Reading a nanobody's interface with an RNA-binding protein

The target is an RNA-binding protein from Peptostreptococcaceae, or possibly one domain of it: MSDEVENWESDIITRDGYFDVLNIKEKYNITDINFIKPGVGETTRVLLRRVPYKILVKDLNDKSLDHIFILAKEKNVEVEQMDLKAYKCCGIIKNMKDI

The starting binder is a nanobody (VHH) of 115 residues: QVQLVESGGALVQPGGSLRLSCAASGFAVRDGIFRWYRQAPGKEREWVAGMNPLYNSISYEDSVKGRFTISRDDARNTVYLQMNSLKPEDTAVYYCNVSLYGDYWGQGTQVTVSS

In silico complex, binder last:
């Protein structure tokens, strides 16, 4: 029996997508999951509206992410490669672990 | 205005070398994400090499690794593709591409590898 929940008002949440978000949350000690903005659309909006803490990308050579690379550089936002399973990239608004 | 002009394509024997140039104007090459593509007659255009100077990332298609090298000269505002150990299957029109605020292409330069 599947315990997956789909939300038609947002992107379909897959098992791999869920694990991407959990892995990011754990790695960067993020206390509020709402600070993790997965996907090209969400990451683009975060870069346009504010200065995120960091951008994670699956592939530094992915042409579909070129606008994210350019925007992040203009705003001096760090970009880090991470082996994401479902998402091509993710924006992180705030890292709450920093002492 | 952004402009890319490729040059350096020629007829060369198998095993030979060529250096292609992509002269850029309207922007500094260090600010753009560059890729070389090629298209042989009757085939789809294929990616060959890429350079993202914003994050010091360079990548190559498997069939050209070790033979081709992408580089740039900021003073001459030019991106290069050094092609060594050329093979007949490298015959194609080679295109320079840049991502900035938009996607821009040169008109291409013909490389022919033939005995």
């Amino acid at each position: 029996m599947s315990d997956e929940v789909e939300n038609w008002e947002s992107d379909i949440i897959t098992r791999d997508g869920y694990f991407d978000v959990l892995n990011i949350k754990e790695k960067y000690n993020i206390t509020d999951i709402n600070f993790i903005k997965p996907g090209v659309g969400e990451t683009t909006r975060v870069l346009l509206r504010r200065v995120p803490y960091k951008i994670l990308v699956k592939d530094l050579n992915d042409k579909s992410l070129d606008h994210i690379f350019i925007l992040a550089k203009e705003k001096n936002v760090e970009v880090e490669q991470m082996d994401l399973k479902a998402y091509k990239c993710c924006g992180i608004i705030k890292n709450m672990k920093d002492i | 205005q952004v402009q890319l002009v490729e040059s350096g394509g020629a007829l060369v024997q198998p095993g030979g070398s060529l250096r292609l140039s992509c002269a850029a104007s309207g922007f500094a090459v260090r600010d753009g994400i560059f890729r070389w593509y090629r298209q042989a007659p009757g085939k789809e255009r294929e990616w060959v090499a890429g350079m993202n100077p914003l994050y010091n990332s360079i990548s190559y298609e498997d069939s050209v690794k070790g033979r081709f090298t992408i580089s740039r000269d900021d003073a001459r505002n030019t991106v290069y593709l050094q092609m060594n150990s050329l093979k007949p299957e490298d015959t194609a029109v080679y295109y320079c591409n840049v991502s900035l605020y938009g996607d821009y292409w040169g008109q291409g330069t013909q490389v022919t590898v033939s005995s």

The site runs from a target loop holding L60, N61 and D62, through a helical stretch from K63 to E74, to V77 and the strand residue V79. The nanobody meets it with its three binding loops, CDR1, CDR2 and CDR3. Positions are counted sequentially along each chain, with no antibody numbering scheme.

All structures and outcomes here are computed predictions, untested by experiment. Each round makes a mutation in the incumbent, the best design so far, and is judged against it.

Round 1. How does N to V at position 52, in CDR2, alter the way the binder recognises the target?

Prediction: Recognition worsens sharply. N52 only grazes the target's L60 and F69, yet with valine the model finds no reliable placement for the binder. Those faint contacts do not explain so large a loss.

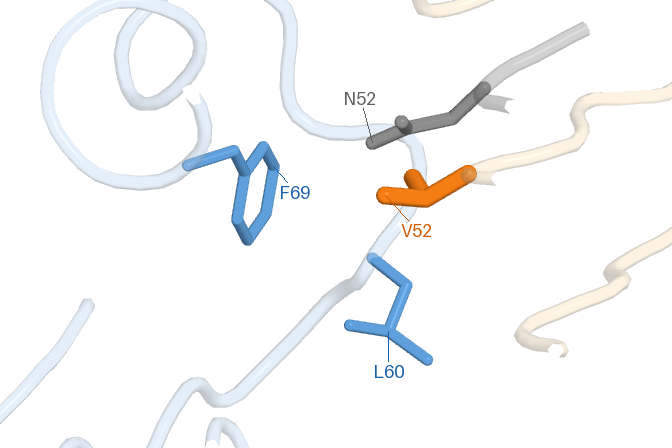
N to V at position 52 beside target L60 and F69, with the old side chain gray, the new one orange and target residues blue. These views use one predicted model apiece and draw its polar contacts as dashes; the text follows the consensus of the predictions, so the two can differ.

Round 2. Is binding better after N to F at position 52, or not?

Prediction: Not. It's far worse. An aromatic ring might seem a good partner for the target's L60 and F69, but again no dependable complex emerges. With both a compact and a bulky hydrophobic replacement faring badly, the asparagine's polar amide may be what matters.

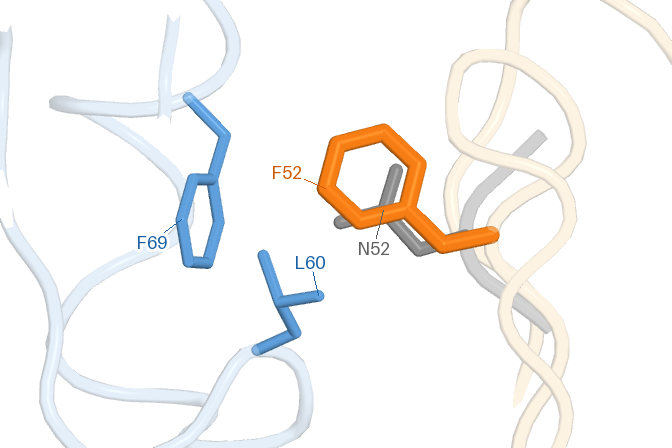
N to F at position 52, with target L60 and F69.

Round 3. Is R to E at position 35, in CDR1, an upgrade?

Prediction: No, a steep downgrade. R35 forms a salt bridge with the target's D66, hydrogen bonds to the backbone of N61 and lies against K63 despite their shared positive charge. With glutamate, the binder has no convincing position on the target. An acid could suit K63, but it would probably repel D66 and cannot donate the hydrogen bond.

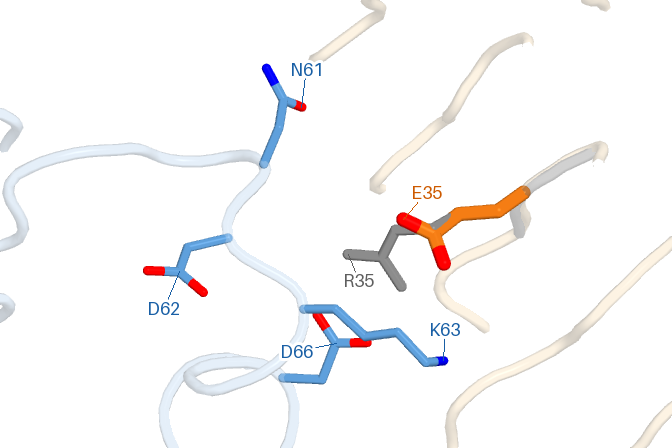
R to E at position 35, laid onto the incumbent's pose, with target N61, D62, K63 and D66.

Round 4. How does R to W at position 35 change recognition of the target?

Prediction: Recognition becomes much worse, and the binding arrangement is left uncertain. Tryptophan is large, but it has no charge to pair with the target's D66, and its rigid rings are unlikely to reproduce arginine's reach to the N61 backbone.

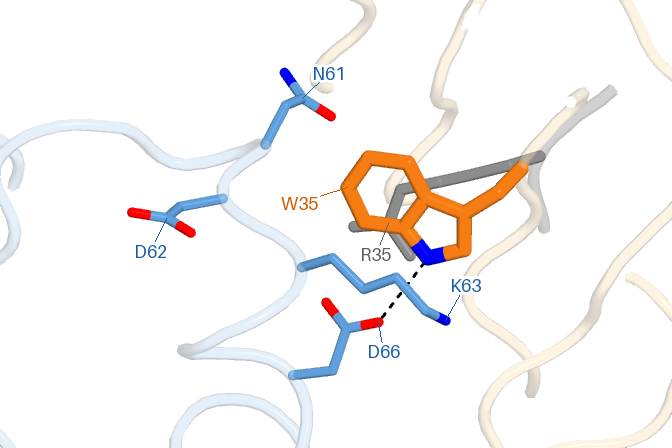
R to W at position 35, with target N61, D62, K63 and D66.

Round 5. Is binding better after I to H at position 33, in CDR1, or not?

Prediction: Not. It's much worse. I33 rests against D66, F69 and I70 on the target helix, whereas the histidine variant yields no trustworthy complex. A flat, polar ring is probably a poor substitute for a branched hydrocarbon beside the oily F69 and I70.

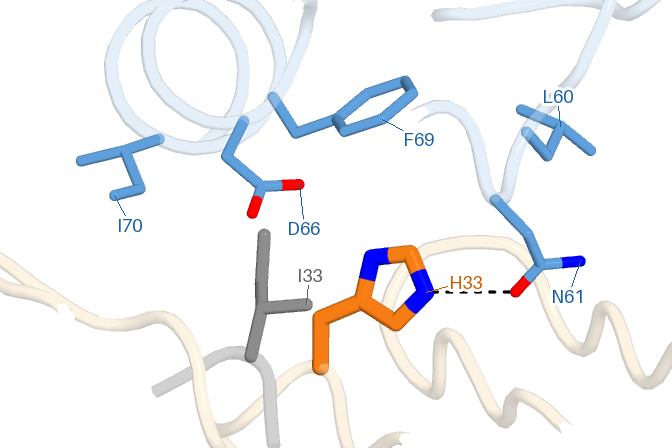
I to H at position 33, with target L60, N61, D66, F69 and I70.

Round 6. Is D to F at position 103, in CDR3, an upgrade?

Prediction: No, a downgrade. D103 makes a salt bridge with the target's K63, while phenylalanine simply leans on that lysine. The binder's N97 and S99 also lose their hydrogen bonds to K63. The binder's Y37 gains one, and R35 no longer sits close to the lysine's charge, but this apparently fails to compensate. The aspartate seems to hold K63 among its polar partners.

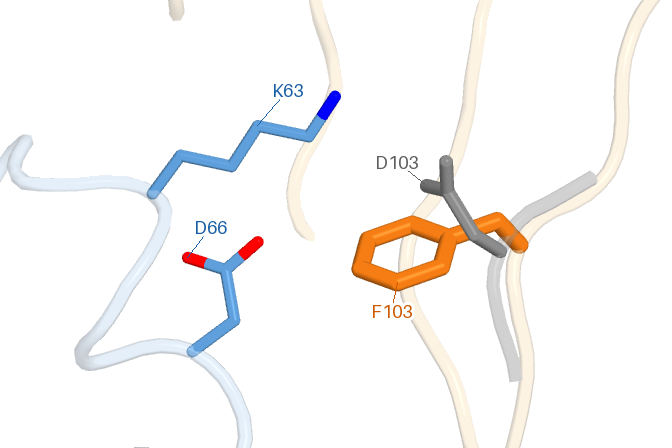
D to F at position 103, with target K63 and D66.

Round 7. How does P to S at position 53, in CDR2, alter the way the binder recognises the target?

Prediction: Recognition improves, and this variant becomes the incumbent. Neither proline nor serine makes lasting contact with the target, so direct interactions cannot explain the gain. Proline restricts the backbone, and removing it may let CDR2 settle more comfortably. The rounds that follow keep S53.

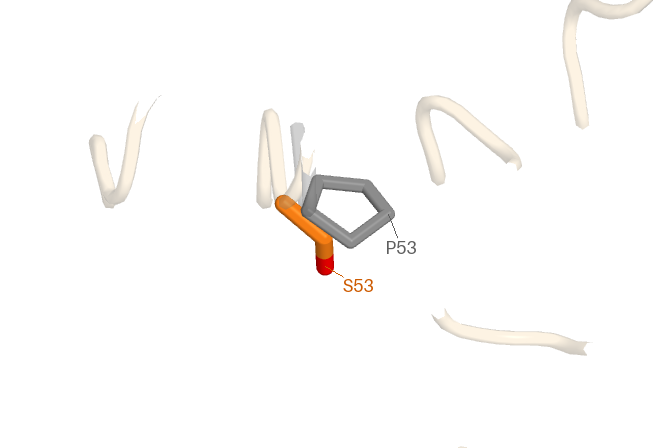
P to S at position 53, with no target residue near enough to be drawn.

Round 8. Is binding better after R to Q at position 35, or not?

Prediction: Not. It's far worse. Glutamine merely brushes the target's K63, giving up the salt bridge to D66 and the hydrogen bond to the N61 backbone. Although the binder's I33 gains contact with I70, CDR2 suffers: Y55 loses its hydrogen bonds to the backbone of target F69 and K73, and S59 loses its bond to N61. A shorter, neutral side chain appears unable to anchor the interface.

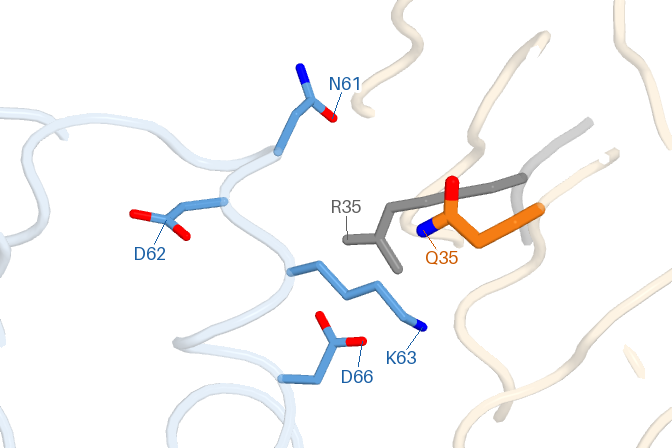
Q in place of R at position 35, with target N61, D62, K63 and D66.

Round 9. Is S to Y at position 57, in CDR2, an upgrade?

Prediction: No, more of a sidegrade, so serine stays. S57 touches the target's L60 and hydrogen bonds to N61. Tyrosine lies against both but drops the hydrogen bond. The added surface may offset that loss, or the bond may contribute little.

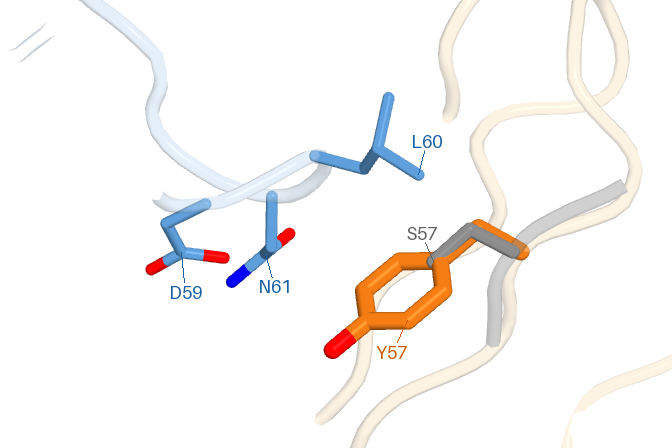
S to Y at position 57, with target D59, L60 and N61.

Round 10. What does S to D at position 59, in CDR2, do to recognition?

Prediction: Recognition is essentially unchanged, and the incumbent stands. The binder's S59 both touches and hydrogen bonds to the target's N61. Aspartate keeps the touch, loses the bond and brings its charge near the target's own D59. Neither apparent drawback has much effect, which suggests a forgiving position.

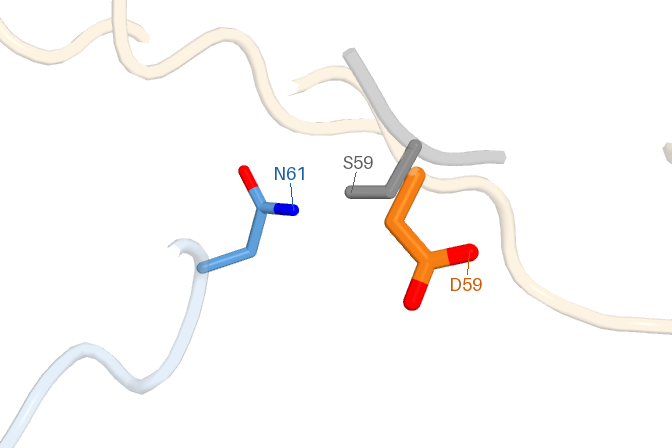
S to D at position 59, with target N61.

Round 11. Is binding better after S to N at position 59, or not?

Prediction: Not better; about the same, and the mutation is set aside. Asparagine also sits against the target's N61 without the hydrogen bond, this time with no clash of charges. Taken with the aspartate result, this implies that serine's bond is dispensable.

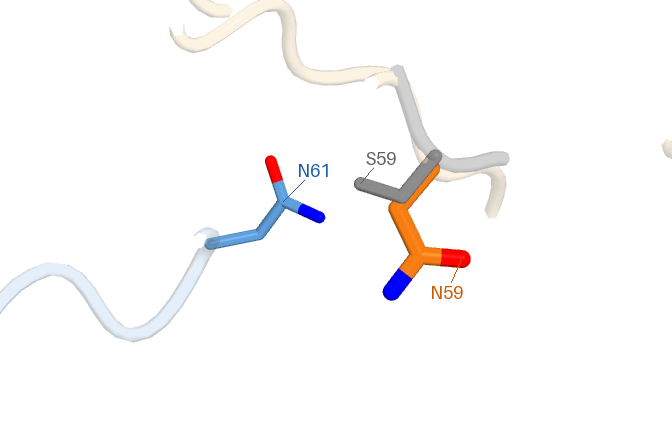
S to N at position 59, with target N61.

Round 12. Is R to K at position 35 an upgrade?

Prediction: No, a major downgrade. Lysine preserves the salt bridge to the target's D66 and the contact with K63, but misses the N61 backbone. As with glutamine, the binder's Y55 and S59 lose their hydrogen bonds to the target. New contacts from binder I33 to I70 and from binder W47 to K63 do not rescue it. Positive charge alone is evidently insufficient, and arginine's longer, forked tip probably matters because it engages D66 and N61 together.

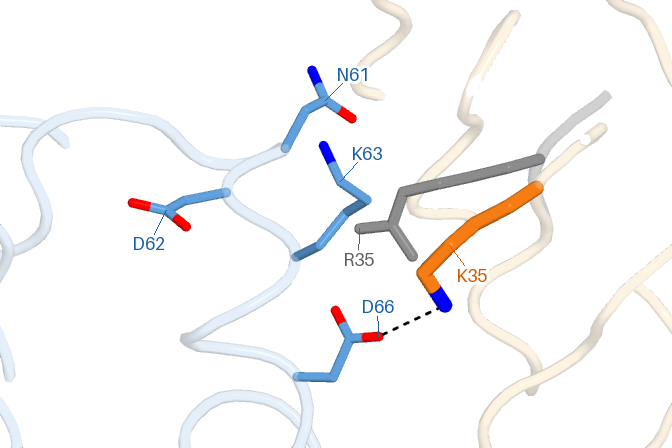
R to K at position 35, with target N61, D62, K63 and D66.

Round 13. How does N to A at position 52 alter the way the binder recognises the target?

Prediction: Recognition worsens greatly. In the incumbent, which now carries S53, N52 hydrogen bonds to the backbone of the target's L60. With alanine, the model cannot dock the binder with any confidence. Excess bulk cannot be the cause here. Alanine, valine and phenylalanine all lack the amide, which may both shape CDR2 and link it to the target loop.

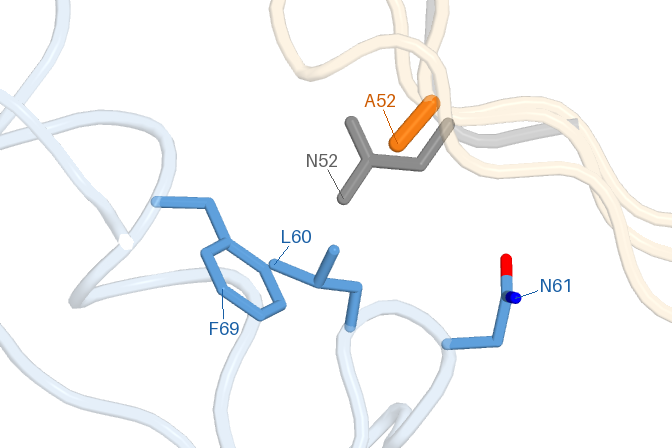
N to A at position 52, with target L60, N61 and F69.

Round 14. Is binding better after Y to F at position 55, in CDR2, or not?

Prediction: Better, yes, and F55 joins S53 in the incumbent. Y55 lies against the target's L60, F69 and V79 and hydrogen bonds to the backbone of F69 and K73. Phenylalanine keeps F69 and V79, leaves L60 and nestles against A72 and K73. The tyrosine's hydrogen bonds disappear, as does one from the binder's L54 backbone to K73. This largely hydrophobic patch seems to suit a plain ring, perhaps because it no longer has to bury a hydroxyl.

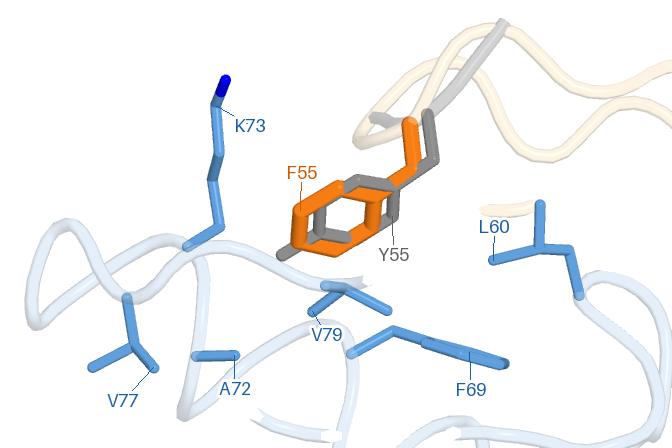
Y to F at position 55, with target L60, F69, A72, K73, V77 and V79.

Round 15. Is G to R at position 50, in CDR2, an upgrade?

Prediction: No, a severe downgrade. G50 scarcely reaches the target's N61, whereas arginine presses against it and hydrogen bonds to its backbone. Meanwhile, the binder's F55 loses contact with A72 and K73. The large side chain may wedge the binder out of position, gaining local contacts at the expense of a more valuable fit.

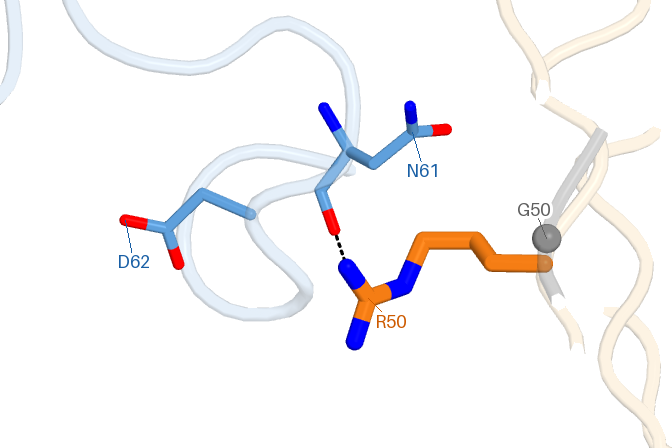
G to R at position 50, with target N61 and D62.

Round 16. How does F to L at position 55 affect recognition of the target?

Prediction: Recognition worsens. Leucine holds on to the target's F69 and V79 and picks up L60, but no longer reaches A72 or K73. Hydrophobicity alone seems inadequate, with the broader ring spanning this patch better.

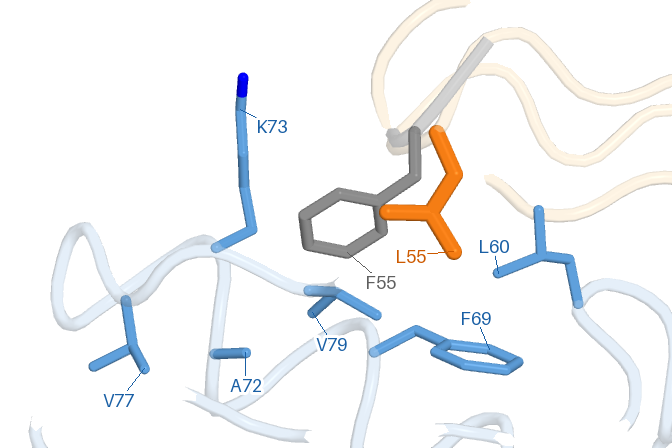
F to L at position 55, with target L60, F69, A72, K73, V77 and V79.

The best design overall carries P to S at position 53 and Y to F at position 55. It is predicted to bind far better than the start, with a confidently modelled interface.

Its sequence is: QVQLVESGGALVQPGGSLRLSCAASGFAVRDGIFRWYRQAPGKEREWVAGMNSLFNSISYEDSVKGRFTISRDDARNTVYLQMNSLKPEDTAVYYCNVSLYGDYWGQGTQVTVSS

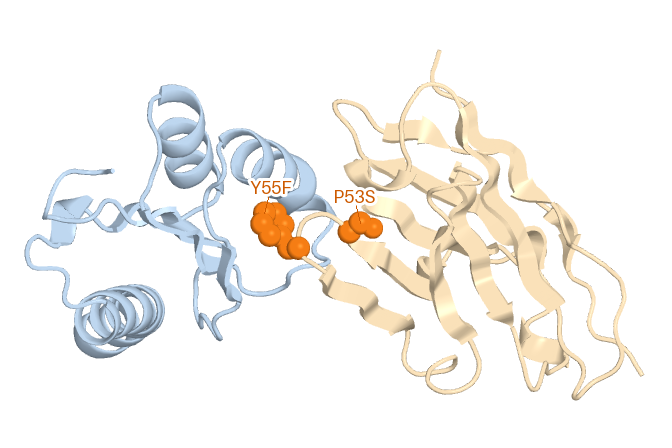
The whole final complex, with the target pale blue, the binder pale orange and the side chains that differ from the start as orange spheres.

The predictions favor a binder that pairs a precise polar fit around the target's N61, K63 and D66 with hydrophobic cover for the helix beyond. On the polar side, that means arginine at binder position 35 to link D66 with the N61 backbone, and aspartate at 103 to meet K63 alongside N97 and S99. Asparagine at 52 supplies a hydrogen bond to the L60 backbone.

On the hydrophobic side, they favor isoleucine at 33 against the helix and phenylalanine at 55 across F69, A72, K73 and V79. The binder's L54 and Y101 also cover the helix, with Y101 hydrogen bonding to E74, though neither is tested by mutation. Serine is preferred to proline at 53, while 57 and 59 accept the replacements tried without benefit.

The changes the predictions argue against are replacing R35, even with lysine, putting nonpolar residues at 52 or 103, placing histidine at 33, crowding position 50 with arginine, and trading the ring at 55 for leucine.